Reading a two-helix binder against a ferredoxin

What makes one small protein sit better than another on a given target? Our target is ferredoxin from Spirochaeta thermophila, perhaps only one domain of it. Ferredoxins are iron-sulfur proteins that carry electrons.
Target sequence: MLLTCELDHVHLQQEVDPLMDLHSFLKSELRVTAVKGSCGSGYCGRCGVLIDDVFSLACMVPLFSVQQRRILTIVGFSSTPDYVDLEKGFHAEKVFPCGHCAPSRILLGHSLLVYAEHHQMDPRGIREHVAQFPCTCITPEEYTRGLVKALRFRQRRYGHY
The binder is a minibinder of 63 residues, with helix 1, a short loop and then helix 2.
Starting design: SEKKKELEFLLKELEKQEKRFKKSIKEELKEHPEMRFFLEQQKEFMMKRFKEFREEILEELKQ
How does this design sit on the target? The model gives no dependable placement, so we begin without a list of contacts. Every complex here is modelled and every binding outcome is a prediction computed from such models; nothing was measured. The starting design is our first baseline, and each mutant is compared with the baseline of its moment.

1. Q: Take the edit F37Y, on helix 2 of the binder. What does one added hydroxyl do to an aromatic ring here?
A: The mutant scores about level with the baseline, so the edit is predicted to be tolerated. Neither version has a trustworthy placement, so there are no contacts to explain the tie. The baseline stays the starting design.

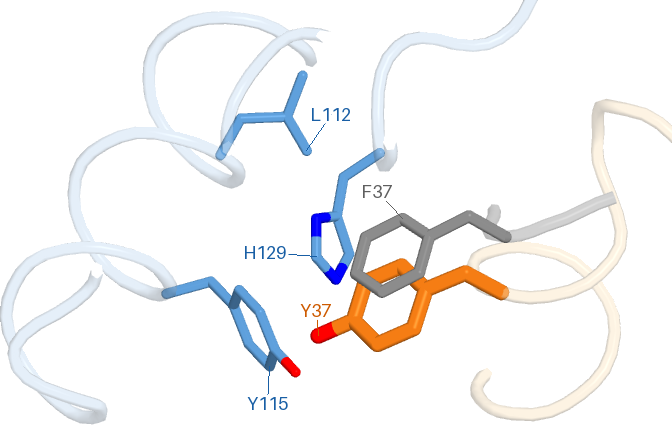
Close-up of F37Y, with the old side chain in gray, the new one in orange and target residues L112, Y115 and H129 in blue. These views use one predicted model apiece and draw its polar contacts as dashes; the text follows the consensus of the predictions, so the two can differ.

2. Q: Now three edits together, L14F/F38Y/R49H: a larger greasy side chain on helix 1, and a hydroxyl and a swapped basic residue on helix 2. How does the set fare?
A: It is predicted to impair binding. The model again offers no reliable placement before or after, so the contacts cannot say why, and no single edit can be blamed. The baseline is unchanged.

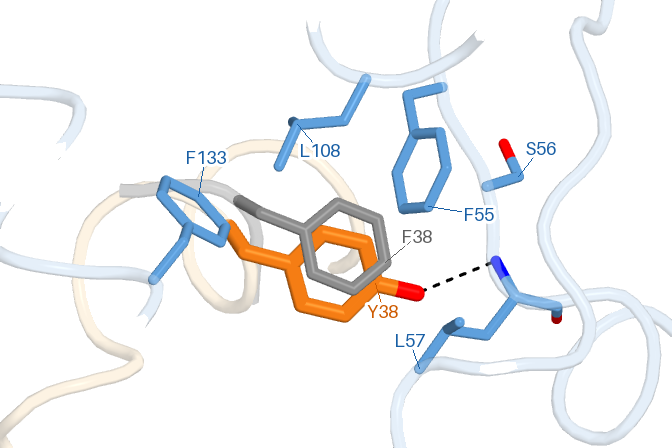
Close-up of F38Y, with target residues F55, S56, L57, L108 and F133.

3. Q: The next mutant is M46L/F53Y, both on helix 2. One edit trades a flexible greasy chain for a branched one, and the other adds a hydroxyl to a ring. What follows?
A: This mutant scores far above the baseline and replaces it. A usable placement now appears: L46 lies lightly against the target's M60, V61, P62 and S65, while Y53 packs against P18 and F64. Both edits put a largely greasy side chain beside greasy target residues, which probably helps, but the pair was made together and the credit cannot be divided.

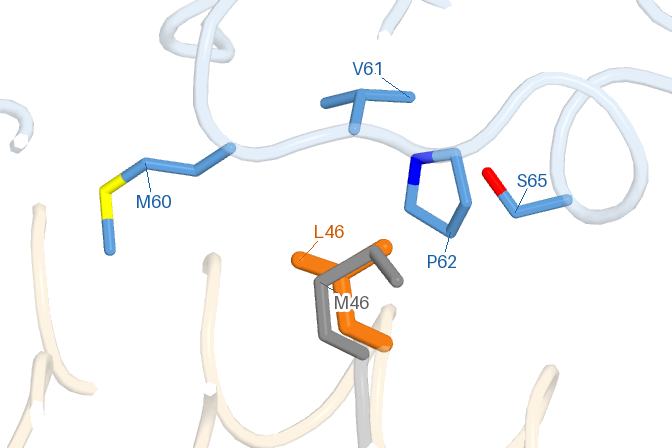
Close-up of M46L, with target residues M60, V61, P62 and S65.

4. Q: Keep that baseline and make Y53V. Can a small greasy side chain stand in for tyrosine on helix 2?
A: The edit is predicted to be very damaging. Y53 had packed against the target's P18 and F64; with V53 the dependable placement is gone. The likely reason is the loss of the large aromatic ring. The baseline keeps Y53.

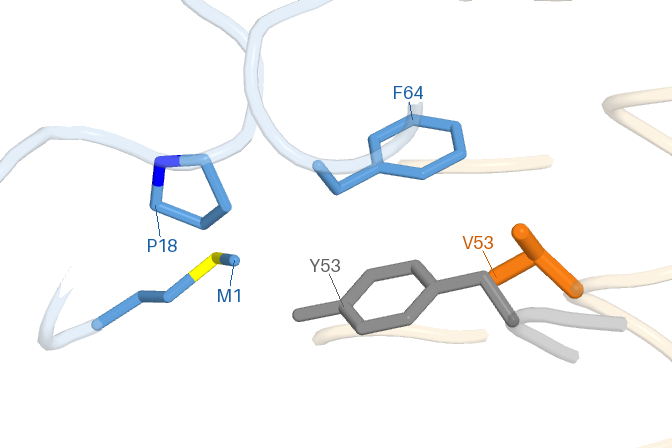
Close-up of Y53V, with target residues M1, P18 and F64.

5. Q: Perhaps valine is merely too small. What about Y53I, which is bulkier but still has no ring?
A: This mutant also scores far below the baseline. The contacts of Y53 with P18 and F64 give way to a model with no reliable placement. The extra bulk of isoleucine does not rescue the position, which again suggests that the aromatic ring matters. Y53 stays in the baseline.

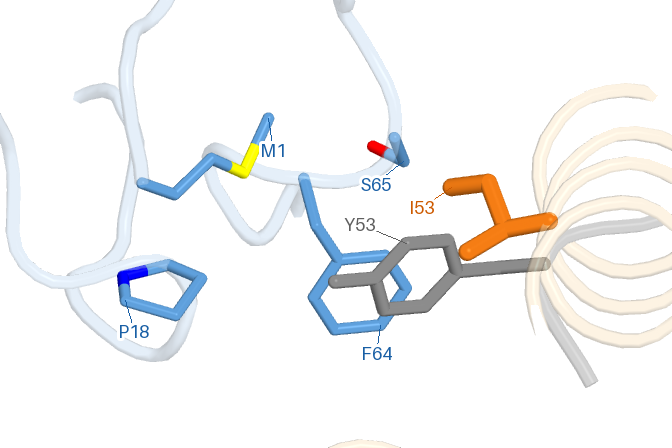
Close-up of Y53I, with target residues M1, P18, F64 and S65.

6. Q: Move along helix 2 to L46I. The two side chains have the same atoms in a different arrangement. Does shape alone count?
A: The edit is predicted to impair binding. L46 touched the target's M60, V61, P62 and S65 lightly; I46 packs against V61 and P62 only. Elsewhere, the side chain of the binder's R49 gains a hydrogen bond to the backbone of S65, yet the mutant still falls short. Since size and greasiness are matched, the shape of the side chain is the likely cause. The baseline keeps L46.

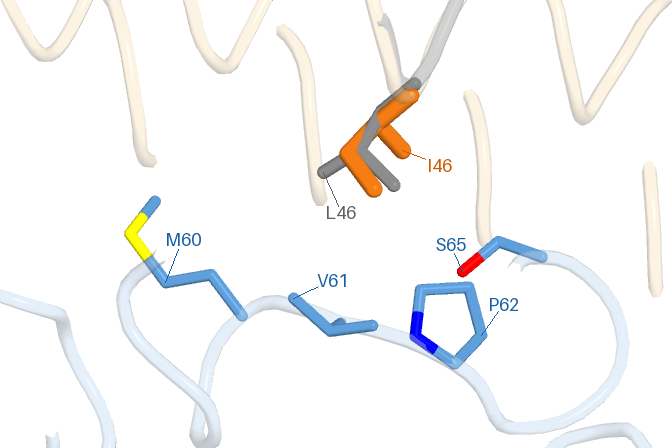
Close-up of L46I, with target residues M60, V61, P62 and S65.

7. Q: Next comes F50Y, also on helix 2. The ring remains and a hydroxyl is added. Is that better, worse or neither?
A: The mutant scores above the baseline and takes its place. Both F50 and Y50 pack against the target's F64, so the contacts do not account for the gain. Perhaps the more polar ring suits its surroundings better, but that is only an inference.

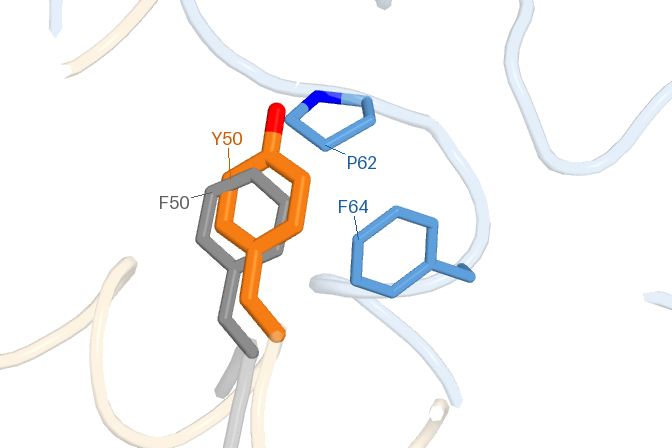
Close-up of F50Y, with target residues P62 and F64.

8. Q: Return to position 46 with L46V, a shorter greasy side chain. What happens now?
A: The edit is predicted to impair binding severely. L46 had light contact with the target's M60, P62 and S65; V46 packs against M60 alone. The binder's E28 gains S41 and its M35 gains Y43 and P134, while F37 loses Y115. These new contacts do not make up the difference. Valine is probably too short, or wrongly shaped, to fill leucine's place. L46 is retained.

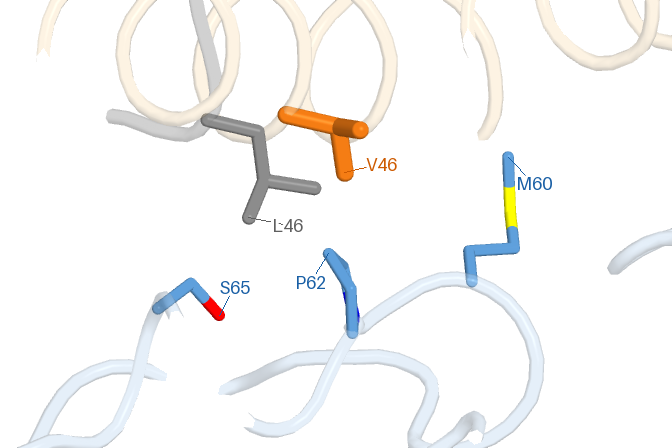
Close-up of L46V, with target residues M60, P62 and S65.

9. Q: Go to helix 1 for E28Q, which removes a negative charge and changes the size very little. Does the charge matter?
A: The mutant is predicted to bind about as well as the baseline. E28 packs against the target's Y43, and Q28 rests lightly on S41 and Y43. The likely reading is that the charge at position 28 contributes little. The baseline carries on with E28.

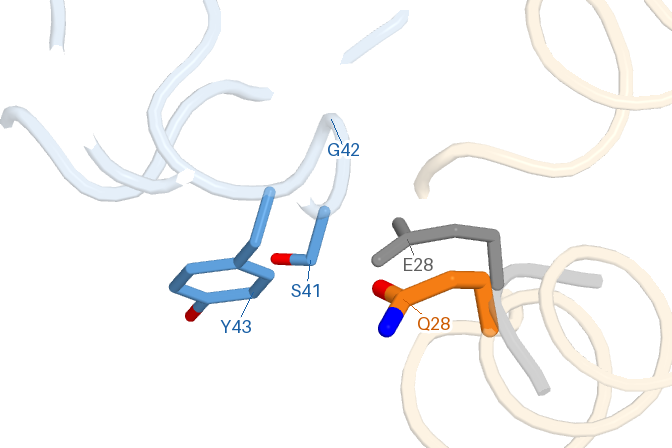
Close-up of E28Q, with target residues S41, G42 and Y43.

10. Q: Consider F21Y/F37Y/F45D, with the first edit on helix 1 and the others on helix 2. Two rings gain a hydroxyl and a third is replaced by an acid. Do the new polar groups pay?
A: Together they score far below the baseline, and the binder shifts on the target. Y21 keeps its packing on M60 and its side chain gains a hydrogen bond to the backbone of C59. F37 had packed on L112, Y115 and H129; Y37 keeps only H129, with a side-chain hydrogen bond to it, and its own backbone bonds to Q132. F45 had lightly touched I51, S65 and R69, but D45 has no steady contact. Elsewhere, M35 gains Y43 and P134, Q42 gains L57, Y53 loses P18, and R49 no longer sits near the like-charged R69. Lost greasy contact probably outweighs the added hydrogen bonds, though no one edit can be singled out. The baseline stands.

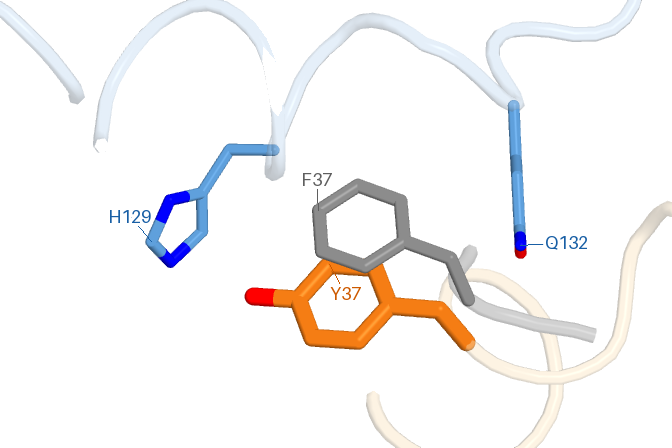
Close-up of F37Y, with the old binder laid onto the new pose and target residues H129 and Q132.

11. Q: What if polar groups are removed instead? The mutant is Q17F/R49F/Y50L, with position 17 on helix 1 and the other two on helix 2.
A: The set is predicted to be highly damaging. In the baseline, the side chain of Q17 bonds to the backbone of L19 and packs on that residue. The side chain of R49 bonds to the backbone of F64 and S65 and packs on S65, despite the like charge of R69 nearby, and Y50 packs on F64. The mutant has no dependable placement. Losing several polar groups at once may be the reason, but the edits cannot be separated. None is adopted.

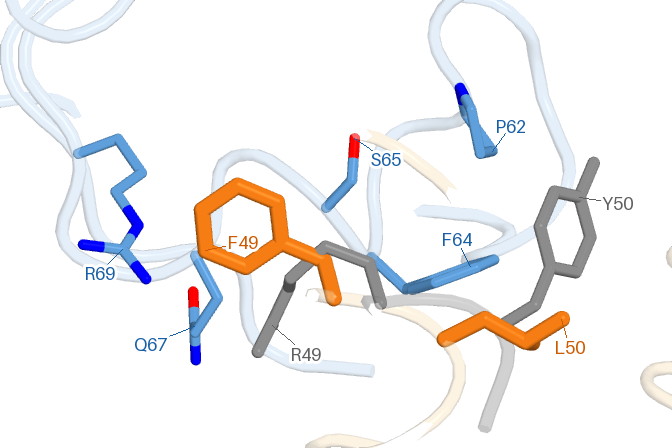
Close-up of R49F and Y50L, with target residues P62, F64, S65, Q67 and R69.

12. Q: On helix 2, Q42V swaps a polar side chain for a small greasy one. Is a hydrogen bond worth more than packing here?
A: The two come out about equal, so the edit is predicted to be tolerated. The side chain of Q42 bonds to the backbone of the target's L57; V42 packs on S56 instead. Greasy contact may be compensating for the lost hydrogen bond. The baseline still has Q42.

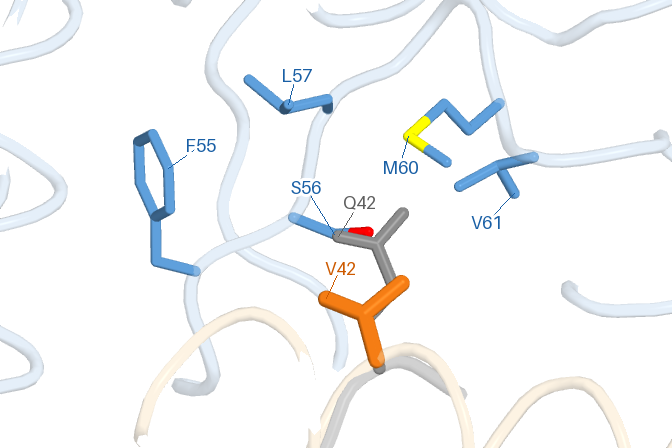
Close-up of Q42V, with target residues F55, S56, L57, M60 and V61.

13. Q: Try Q17I/Y50I, one edit on each helix, both to a branched greasy side chain. Can isoleucine serve at both places?
A: This mutant scores far below the baseline. I17 still packs on the target's L19 but loses the side-chain hydrogen bond to its backbone, and I50 still packs on F64. Elsewhere, E13 gains L19 and L46 gains P62. Since much of the packing survives, the lost polar groups, or the lost ring at position 50, are the likelier causes; the pair does not tell us which. The baseline is kept.

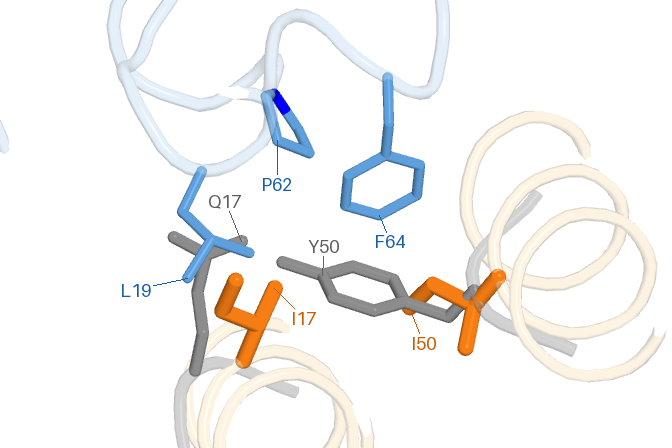
Close-up of Q17I and Y50I, with target residues L19, P62 and F64.

14. Q: Can we look at position 50 by itself? The edit is Y50L, on helix 2.
A: Alone, it is predicted to be very damaging. L50 packs on the target's F64 just as Y50 does, and elsewhere L46 gains P62 and R49 packs on R69. The contact list therefore does not explain so large a loss. The missing aromatic ring is the plain chemical difference and a reasonable suspect. Y50 remains.

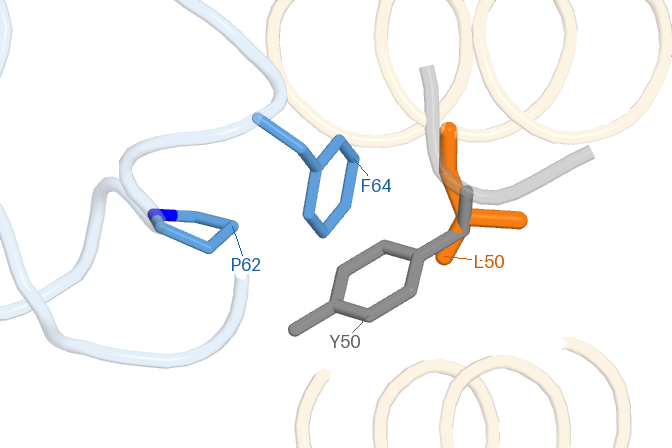
Close-up of Y50L, with target residues P62 and F64.

15. Q: If rings do well on helix 2, what of helix 1? The edit is L10F.
A: It is predicted to impair binding. L10 packs on the target's L19, while F10 packs on both P18 and L19. More contact, then, but a lower score, and the contacts do not say why. The larger ring may simply fit less well. The baseline keeps L10.

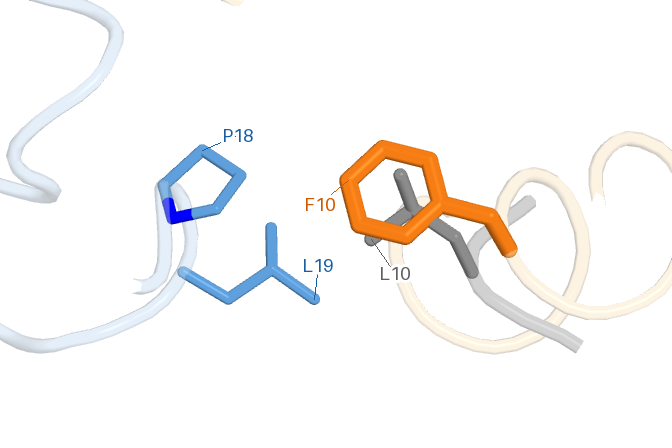
Close-up of L10F, with target residues P18 and L19.

16. Q: Three edits on helix 2 now, F38L/R49K/Y53R: a ring lost, one basic residue exchanged for another, and a ring replaced by a positive charge. What is the result?
A: The mutant scores far below the baseline. F38 packed on the target's F55, S56 and L57, but L38 reaches only F55. K49 still packs on S65 near the like-charged R69, without R49's side-chain hydrogen bonds to the backbone of F64 and S65. R53 holds F64 and loses P18. Contact shrinks at all three positions, which probably explains the fall, though not how much each edit costs. The baseline does not change.

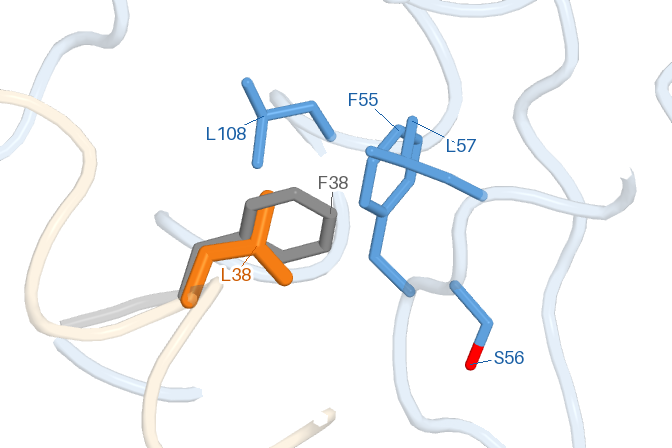
Close-up of F38L, with target residues F55, S56, L57 and L108.

17. Q: Near the start of helix 2, E34G removes a whole charged side chain. What can glycine do in its place?
A: The edit is predicted to improve binding, and G34 enters the baseline. E34 packed on the target's Q132; G34 lies lightly against V130, A131 and Q132, and F38 now packs on A131. With less bulk at position 34, the two surfaces can probably approach more easily.

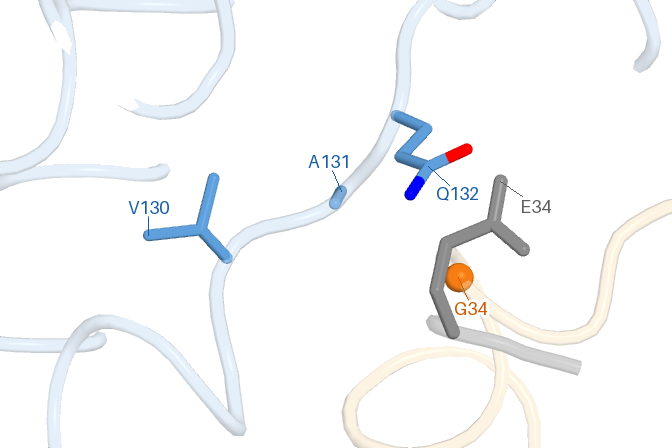
Close-up of E34G, with target residues V130, A131 and Q132.

18. Q: Next is Q17N/E28L/Q42F. Helix 1 receives a shorter polar side chain and a greasy one, and helix 2 receives a ring. How do they do together?
A: The trio is predicted to be advantageous and becomes the baseline. N17 packs on the target's L19 but gives up Q17's side-chain hydrogen bond to its backbone. E28 had lightly touched S41, G42 and Y43; L28 packs on G42 and M60. Q42 packed on S56 and its side chain bonded to the backbone of L57; F42 packs on S56, L57, M60 and V61. F45 also gains V54, while H32 loses Y43 and F38 loses A131. The added greasy contact around M60 is a likely source of the gain, but the three edits share the credit.

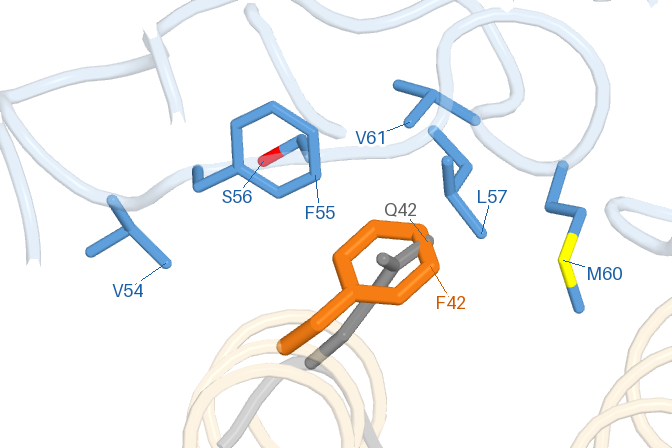
Close-up of Q42F, with target residues V54, F55, S56, L57, M60 and V61.

19. Q: Finally for this baseline, L28F/L46K/R49S: a ring on helix 1, then a positive charge added and another removed on helix 2. Where does that lead?
A: The mutant scores below the baseline. F28 packs on the target's G42, Y43 and L57 but loses M60. K46 still packs on V61, as L46 did. S49 packs on S65 and its side chain bonds to it, and R49's like charge near R69 is gone. Elsewhere, E13 gains L19, M35 gains L108 and F45 gains S65, while F45 loses V54 and Y50 loses P62. A charge among greasy neighbors at position 46 may be the cost, but the edits came together. The baseline holds.

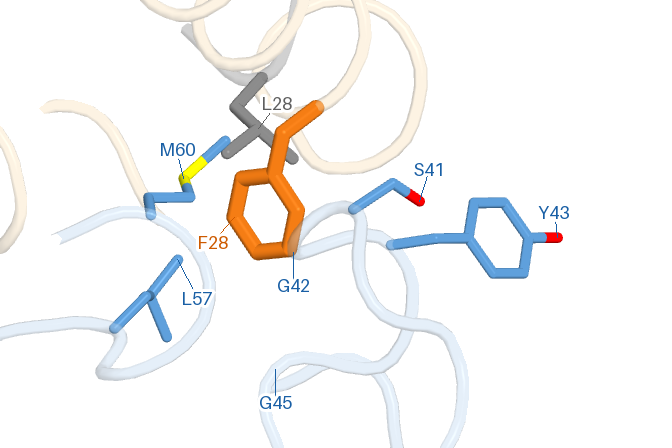
Close-up of L28F, with target residues S41, G42, Y43, G45, L57 and M60.

So which design is the overall best? It is the Q17N/E28L/Q42F mutant, which also carries E34G, F50Y, M46L and F53Y. It is predicted to score far above the starting design, and the model now places it with confidence.
Final design: SEKKKELEFLLKELEKNEKRFKKSIKELLKEHPGMRFFLEQFKEFLMKRYKEYREEILEELKQ

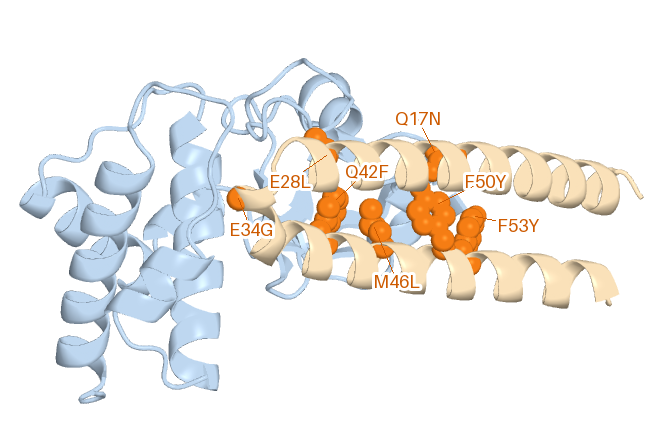
The whole final complex, with the target in pale blue, the binder in pale orange and the side chains that differ from the start as orange spheres.

What, then, does this target want from a binder? The predictions favor greasy and aromatic side chains against a largely greasy surface. On helix 1, L10 and N17 meet L19, L14 meets F64, and F21, I25 and L28 gather on M60. On helix 2, F42 covers S56, L57, M60 and V61, F45 meets I51 and V54, L46 meets V61, Y50 meets P62 and F64, and Y53 meets P18 and F64.

The clearest lessons come from single edits. Keep an aromatic ring at position 50, with tyrosine favored over phenylalanine and leucine strongly disfavored. Keep tyrosine at 53, where valine and isoleucine each do great harm; phenylalanine there was never compared alone. Keep leucine at 46, since isoleucine and valine both score lower, and at 10, where phenylalanine does. Glycine is favored over glutamate at 34.

Other advice is less certain. F42, L28 and N17 arrived together, so their separate worth is unknown. R49 is best kept for now, even near the like-charged R69: histidine, phenylalanine, lysine and serine all appeared in losing mutants, but always beside other edits. The same caution applies to acid at 45 and to positive charge at 46 or 53. As a working rule, the predictions favor filling the greasy surface with well-shaped side chains, and avoiding charges there or the loss of the rings at 50 and 53.